Designing a minibinder against a bacterial lysozyme

The target, a bacterial lysozyme: MAESGSTNAERLLEQLRRDEGAVRDRDGRHAAYRCPAGKLTIGYGHNLEANPLPGMGEGATMVEHEAAKLLERDAELVTGQVLRALPWSITLDFPRFAVLVNMAFNMGIAGLCSFTGTLADVKRGDYAGAARRMRASKWAFQVKERARRLIRQMETGQWQ

The starting minibinder: MAKKKKLSFEEFFEQRQKIRELYLEYKERQKRKKSKNGDDSEEDFEEALEKFVERLVDRLLKKL

Structure prediction before any mutation:
């Protein structure tokens, strides 16, 4: 449920939590698991193979507040990657900027940057064009519902 | 400069919004005045924007 007064940072993090999900043990703690791509993961989509954490491997757990802090740090890192690769993206409205961050979180910054036609459309403000290219992509067919929401957010400039 | 504090995610987004507003005002003014060779001024602005963005990202990612 959307709460009145949520900040843009809070909304971005909420979308990432929703889209990455969590795997928990019987005690409610986040437990390490293998994501669909086979990577050891914990928290809200944190790839332990790409970004190791001290003492965290198979069988690792963490409590909710640690997973939330980890997500915020991961979101900061990905946000920085997006801005460094696409400096013009700082001029986007927040919901559309969040689409780029969410995509980079999902596919990596190199993956996002491969969407050259989409990104050119976004840069010039042709959000309908960007959405059409996103909808036609292999990525959209692979992640289905996540892509549908992000495409609509790109089209409308409204948080989905 | 080592004195700059890490920005929280919230503070970063506040700074981002301020920059976005200034940029949009700048672009609106440039559209009205574009009767000359505007490409030079846009190239300089993009370079300045990239430098500003890099500094802002450094503060966002700075270790505590």
């Amino acid at each position: 449920m959307a709460e009145s007064g949520s900040t843009n940072a809070e909304r971005l993090l909420e979308q990432l939590r929703r889209d990455e999900g969590a795997v928990r043990d019987r005690d409610g703690r986040h437990a390490a698991y293998r994501c669909p791509a086979g990577k050891l993961t914990i928290g809200y989509g944190h790839n332990l193979e790409a970004n190791p954490l001290p003492g965290m491997g198979e069988g690792a757990t963490m409590v909710e507040h640690e997973a939330a802090k980890l997500l915020e740090r991961d979101a900061e890192l990905v946000t920085g990657q997006v801005l460094r690769a696409l400096p013009w993206s700082i001029t986007l409205d927040f919901p559309r900027f969040a689409v780029l961050v969410n995509m980079a979180f999902n596919m990596g910054i190199a993956g996002l940057c491969s969407f050259t036609g989409t990104l050119a459309d976004v840069k010039r403000g042709d959000y309908a064009g960007a959405a059409r290219r996103m909808r036609a992509s292999k990525w959209a067919f692979q992640v289905k519902e996540r892509a549908r929401r992000l495409i609509r957010q790109m089209e409308t400039g409204q948080w989905q | 400069m080592a004195k700059k504090k890490k920005l929280s995610f919230e503070e970063f987004f506040e700074q981002r919004q301020k920059i976005r507003e200034l940029y949009l005002e700048y672009k609106e003014r440039q559209k009205r005045k574009k009767s000359k060779n505007g490409d030079d001024s846009e190239e300089d602005f993009e370079e300045a924007l990239e430098k500003f963005v890099e500094r802002l990202v450094d503060r966002l990612l700075k270790k505590l």

Nothing here was measured: the structures are models, and each effect on binding is a computed judgment of the predicted interface.

1. K6L+R16Q+R20A+L56Y came out far behind the starting design in the prediction. The binder's Lys6 had formed a salt bridge with the target's Glu76, while its Arg16 and Arg20 had hydrogen-bonded to the target backbone along Ser89 to Leu92. Losing these polar anchors together may have been too much, but the variant had no reliable pose to inspect.

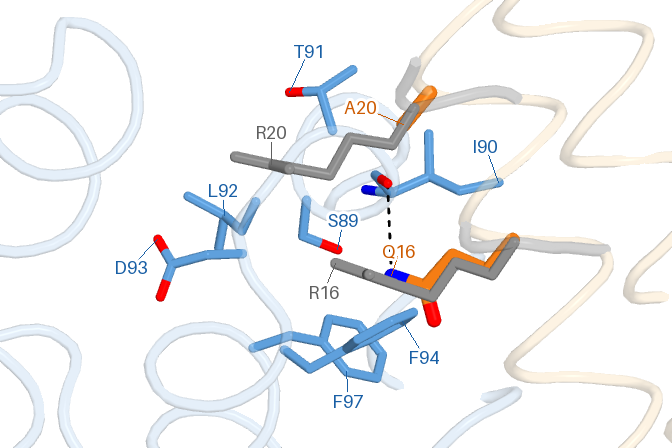
R16Q and R20A beside target residues Ser89 to Phe94 and Phe97, with old side chains in gray, new ones in orange and the target's residues in blue. Each close-up shows one of several predicted models, with close polar atoms joined by dashes; the discussion ignores those that don't recur across predictions.

2. Y23A+L64M increased predicted affinity and became the running best. On the binder's first helix, Tyr23 had rested against the target's Thr91, which the small alanine only grazed, and the binder's Arg20 gained contact with the target's Ile90. Removing the ring may have let the helix settle, although the swap at the binder's tip could also have mattered, despite neither Leu64 nor Met64 holding a steady contact.

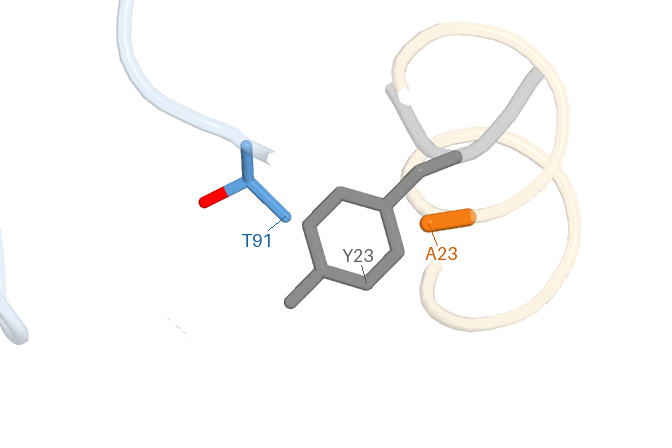
Y23A next to the target's Thr91.

3. With L7F+Q17W+E54V+L61Y, predicted affinity fell sharply below the running best. The binder's Glu54 had paired with the target's Arg84, a salt bridge valine cannot make, and its Leu61 had lain against the target's Glu76 and Leu77. Three new aromatic rings may also have been hard to accommodate, but no dependable pose emerged to show it.

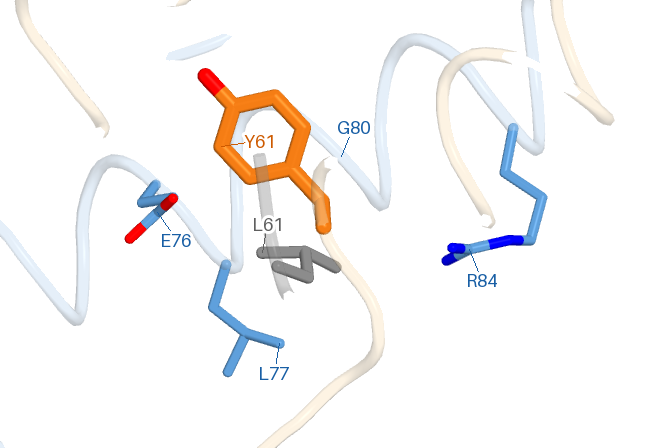
L61Y with the target's Glu76, Leu77, Gly80 and Arg84.

4. The calculation strongly disfavored F9L+R16N+E46W+L56I. Leucine at binder position 9 kept the target's Ala9, Leu13 and Glu76 but covered less than phenylalanine had. The binder's Asn16 was too short for arginine's backbone hydrogen bonds, and its Trp46 traded a salt bridge with the target's Lys123 for contact with Trp88. With several interactions gone at once, no single swap could be blamed.

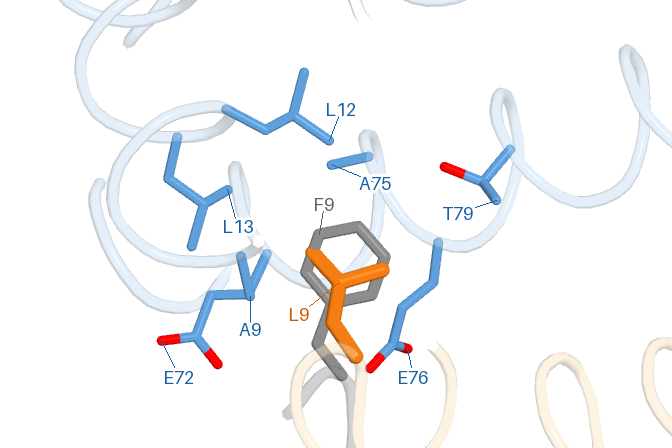
F9L among the target's Ala9, Leu12, Leu13, Glu72, Ala75, Glu76 and Thr79.

5. E10Q+Q17R+V53K+L60I finished well behind in the prediction. Val53, on the binder's second helix, had sat against the target's Leu83, Pro87 and Ile90, a nonpolar patch that probably suits a charged lysine poorly. The pose shifted, leaving Lys53 against the target's Ile90 and Thr91, and the binder's Gln10 lacked the hydrogen bond that glutamate had made to the target's Thr7.

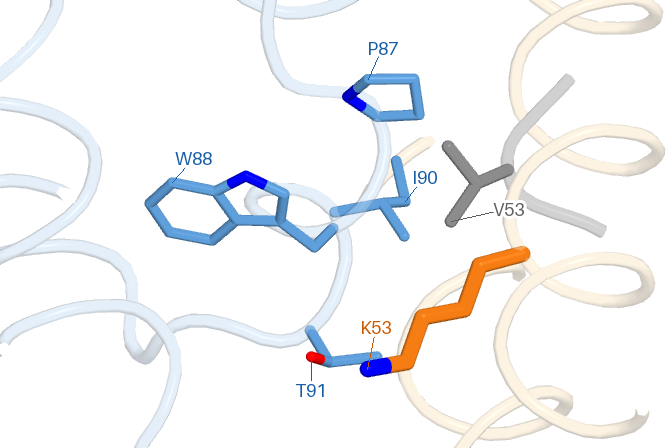
V53K near the target's Pro87, Trp88, Ile90 and Thr91, with the old binder laid onto the new pose.

6. L7F+F45G+E54D+L61F brought a large decrease in predicted affinity. The binder's Asp54, shorter than glutamate, no longer reached the target's Arg84, and its links to the target's Glu76 through Lys6 and Thr7 through Glu10 also disappeared. The binder's Phe61 still found the target's Glu76 and Gly80, but glycine at position 45 may have loosened the second helix.

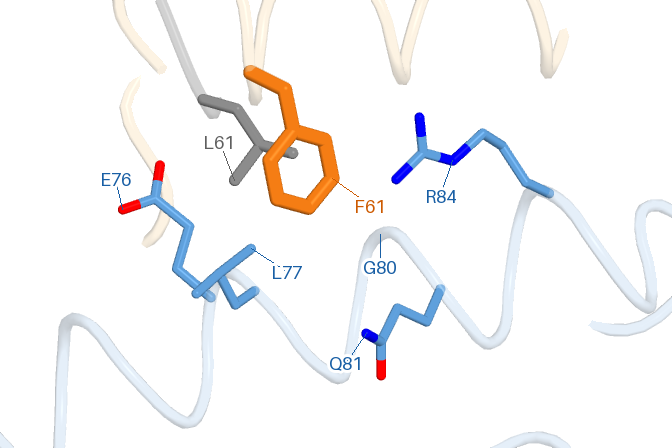
L61F alongside the target's Glu76, Leu77, Gly80, Gln81 and Arg84.

7. Q17M+L60N was heavily disfavored by the calculation. The binder's Met17 touched the target's Phe94 just as glutamine had, whereas Asn60 gave up leucine's contact with the target's Glu76. That makes position 60 the likelier cause, since asparagine is polar and a poor helix former, though the swaps were not tested separately.

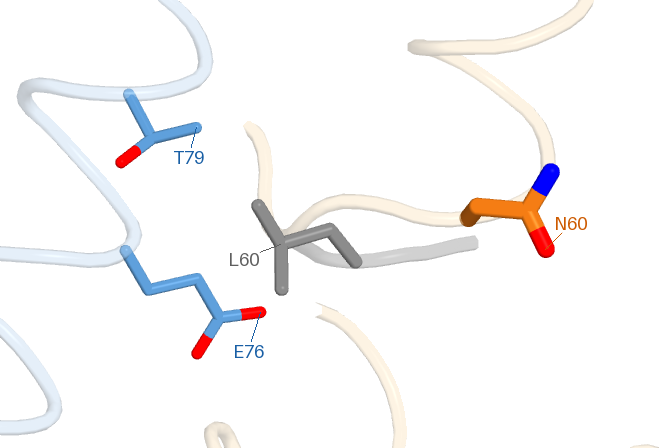
L60N near the target's Glu76 and Thr79.

8. L7M+L56P came out behind in the prediction. Like leucine before it, the binder's Met7 only brushed the target's Glu76. Proline at position 56 probably disturbed the second helix, since the binder's nearby Val53, Glu54 and Val57 lost their respective contacts with the target's Leu83, Arg84 and Gly80.

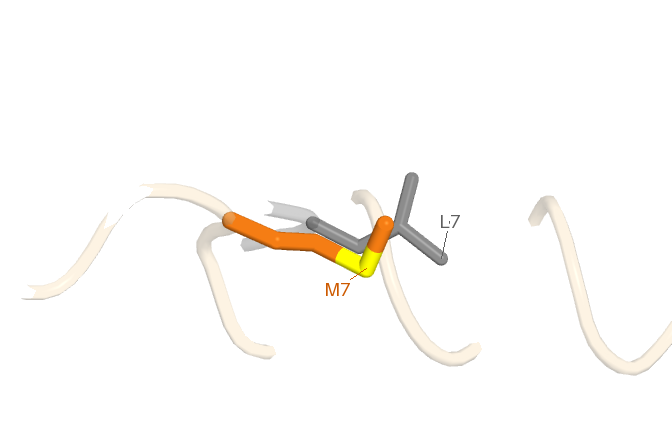
L7M, with no target residue close enough to be drawn.

9. Predicted affinity decreased with F12L+L56Y. The binder's Phe12 had covered the target's Thr79 and Leu83, and the smaller leucine held neither. Its new Tyr56 reached Leu83, apparently without making up the difference, and the salt bridge from binder Lys6 to target Glu76 was also lost.

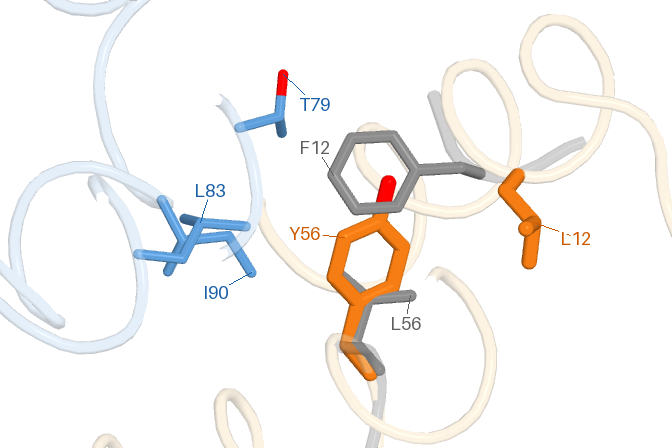
F12L and L56Y with the target's Thr79, Leu83 and Ile90.

10. F13H+V57W fell far behind in the prediction. The binder's Phe13 had nestled against the target's Ala9, Phe94 and Phe97, and its Val57 had fitted close to Gly80, Leu83 and Arg84. Histidine may be too polar for the first site and tryptophan too large for the second, but the model could not place this variant with confidence.

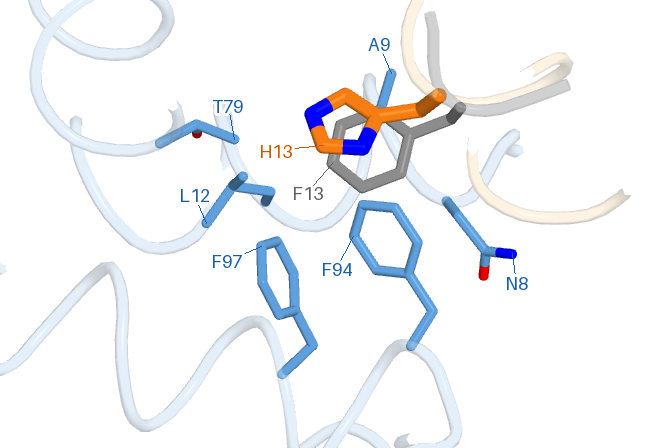
F13H among the target's Asn8, Ala9, Leu12, Thr79, Phe94 and Phe97.

11. F9L+F13Y+D39E+E54Q was favored by the calculation and became the running best. The binder's Tyr13 kept a ring against the target's Ala9 and Phe94 while adding a hydrogen bond to Thr79, part of the surface that the smaller Leu9 had vacated. The pose shifted: the binder's Gln54 lay against the target's Pro87 instead of pairing with Arg84, its Val57 gained Pro87 and Ile90, and its Glu50 formed a salt bridge with Lys123. Binder position 39 had no steady contact before or after.

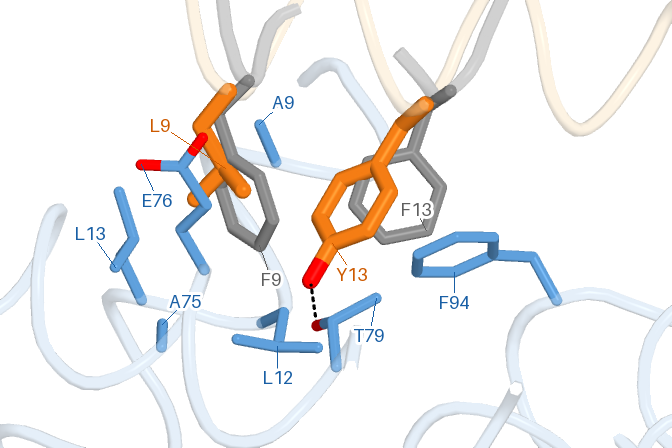
F9L and F13Y with the target's Ala9, Leu12, Leu13, Ala75, Glu76, Thr79 and Phe94.

12. L7F+L9P+Q17E+R20Y lowered predicted affinity steeply against the new running best. Proline replaced a binder leucine that had contacted the target's Ala9, Leu13 and Glu76, and tyrosine replaced the arginine bonded to the backbone of the target's Thr91 and Leu92. Either could be costly, but without a trustworthy pose the cause stayed uncertain.

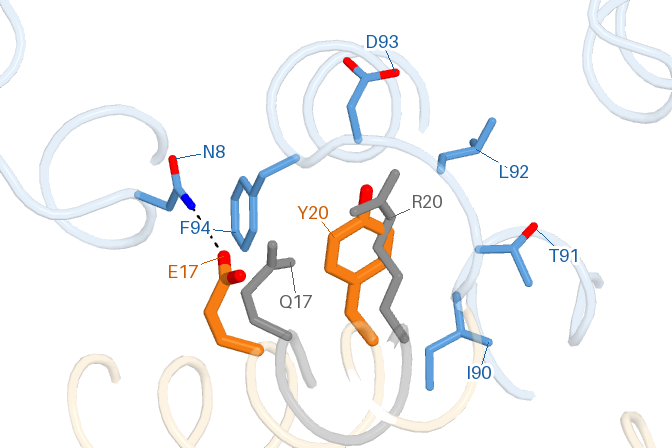
R20Y and Q17E near the target's Asn8 and Ile90 to Phe94.

13. The prediction put K6M+R20L+L24F+V57A far behind. The binder's Met6 lost the salt bridge to the target's Glu76, and its Leu20 still touched Ile90 and Thr91 but could not hydrogen-bond through its side chain. In the shifted pose, the binder's Ala57 sat by the target's Gly80, Leu83 and Arg84, and its Tyr13 lost the bond to Thr79. Nonpolar contact apparently did not replace these polar links.

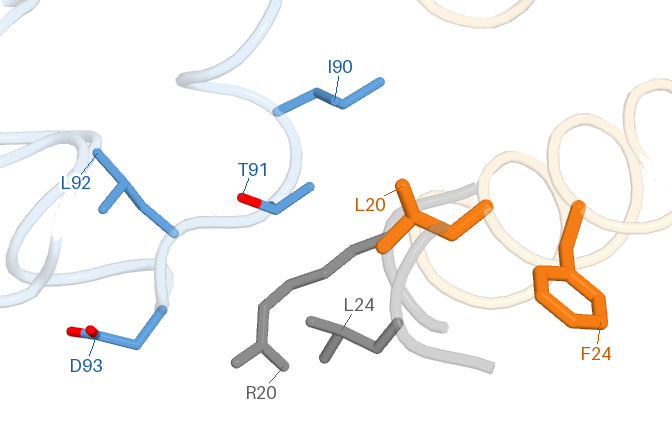
R20L and L24F beside the target's Ile90, Thr91, Leu92 and Asp93.

14. Q17D+Q30L left predicted affinity about the same, so the running best stood. The binder's Asp17 exchanged glutamine's contact with the target's Phe94 for a hydrogen bond to Asn8, seemingly an even trade. Binder position 30 had no steady contact with either side chain.

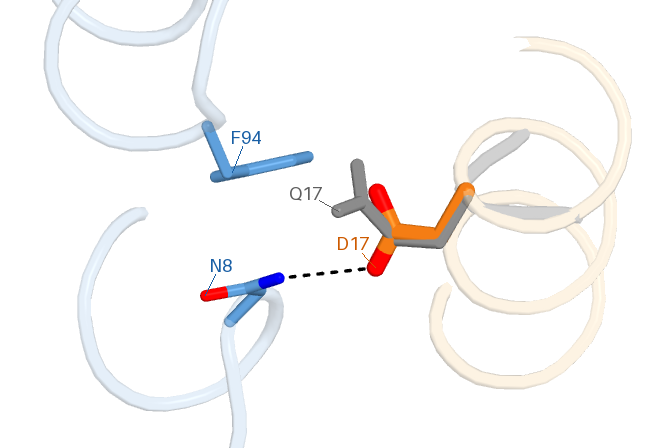
Q17D with the target's Asn8 and Phe94.

15. L9V+L61D was strongly disfavored in the calculation. The binder's Asp61 made a salt bridge with the target's Arg84 but gave up leucine's contact with Leu83, and the binder's Phe12 also left Leu83. Its Val9 lost the target's Ala9 and picked up Glu72. The new charge pair probably could not repay the lost nonpolar packing.

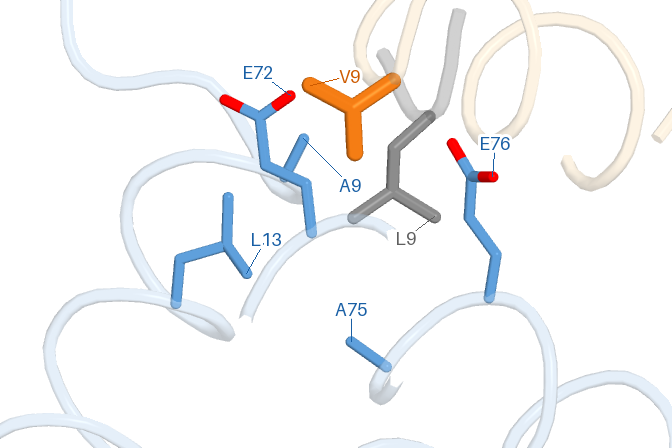
L9V among the target's Ala9, Leu13, Glu72, Ala75 and Glu76.

16. R16L+V53F came out roughly level in the prediction and was not carried forward. The binder's Leu16 lost arginine's backbone hydrogen bonds but lay against the target's Leu83, Ile90, Phe94 and Phe97, while its Phe53 spread from the target's Pro87 onto Trp88, Ile90 and Thr91. Broader hydrophobic contact may have offset the missing bonds, so Arg16 was replaceable, at least in this pairing.

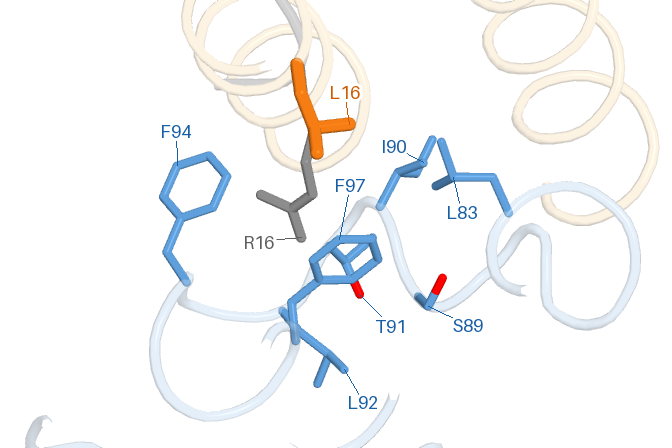
R16L with the target's Leu83, Ser89 to Leu92, Phe94 and Phe97.

17. Predicted affinity dropped a long way with K6H+L7H+E10F+R20W. The binder's His6 did not keep the salt bridge to the target's Glu76, and its Trp20 retained a backbone hydrogen bond to Thr91 but lost Ile90 and Leu92. The binder's Phe10 left the target's Thr7 for Ala9, Glu10 and Leu13, which apparently did not compensate.

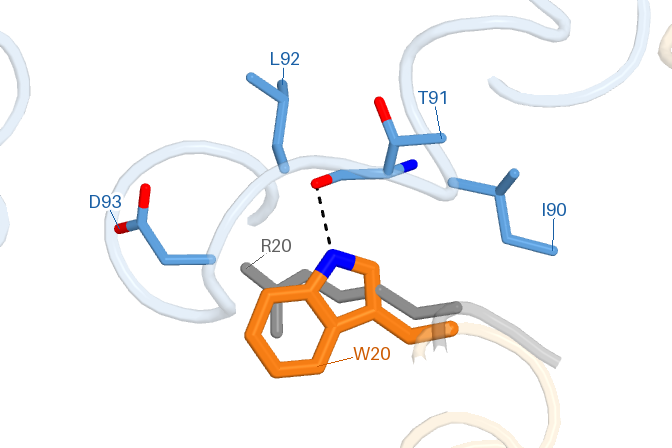
R20W against the target's Ile90, Thr91, Leu92 and Asp93.

18. Y13F+R32K trailed the running best by a wide margin in the prediction. The binder's Phe13 still met the target's Ala9, Leu12 and Phe94, and added Asn8 and Phe97, but lost Thr79. Since the conservative swap at binder position 32 involved no steady contact, the tyrosine hydroxyl and its bond to the target's Thr79 are the likeliest explanation.

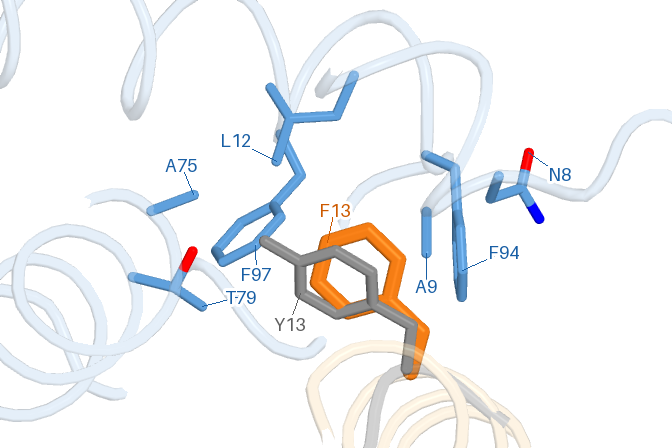
Y13F among the target's Asn8, Ala9, Leu12, Ala75, Thr79, Phe94 and Phe97.

The best design overall was variant 11, which carried Y23A+L64M and F9L+F13Y+D39E+E54Q. It had a confidently modelled interface and came out far ahead of the start in the prediction.

Its sequence: MAKKKKLSLEEFYEQRQKIRELALEYKERQKRKKSKNGEDSEEDFEEALEKFVQRLVDRLLKKM

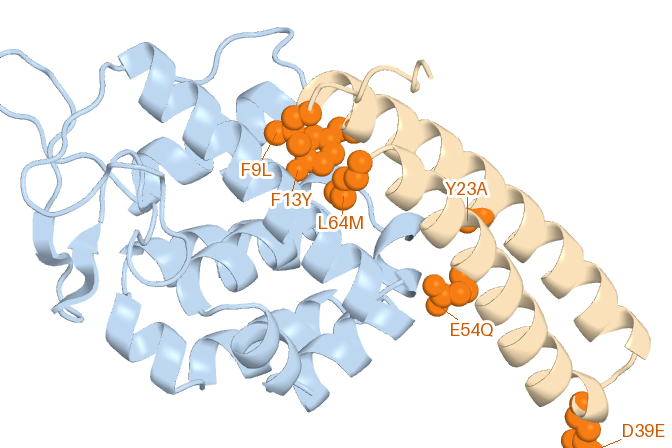
The final complex, with the target in pale blue, the binder in pale orange and the side chains that differ from the start as orange spheres.

For this target, the predictions favor a hydrophobic core held in place by polar links. On the binder's first helix, the best-supported choice is Tyr13, with its ring on the target's Ala9, Leu12 and Phe94 and its hydroxyl bonded to Thr79. Beside it, they favor Phe12 over the target's Thr79 and Leu83, and leucine is enough at binder position 9. The binder's Arg16 and Arg20 suit the exposed backbone along the target's Ser89 to Leu92. Leucine could stand in at 16 when paired with Phe53, whereas every variant that replaced Arg20 fell far behind, though always with other swaps present.

On the binder's second helix, the predictions favor nonpolar side chains at 53, 57 and 61 against the target's Leu83, Pro87 and Ile90, with salt bridges at the edges from binder Lys6 to target Glu76 and binder Glu50 to target Lys123. A salt bridge to the target's Arg84 appears optional, as does a large side chain at binder position 23. Judging from variants with several swaps each, the calculations argue against proline or glycine in the binder's helices, charges at 53 or 61, and giving up Leu60 or the aromatic rings of Phe12 and Tyr13.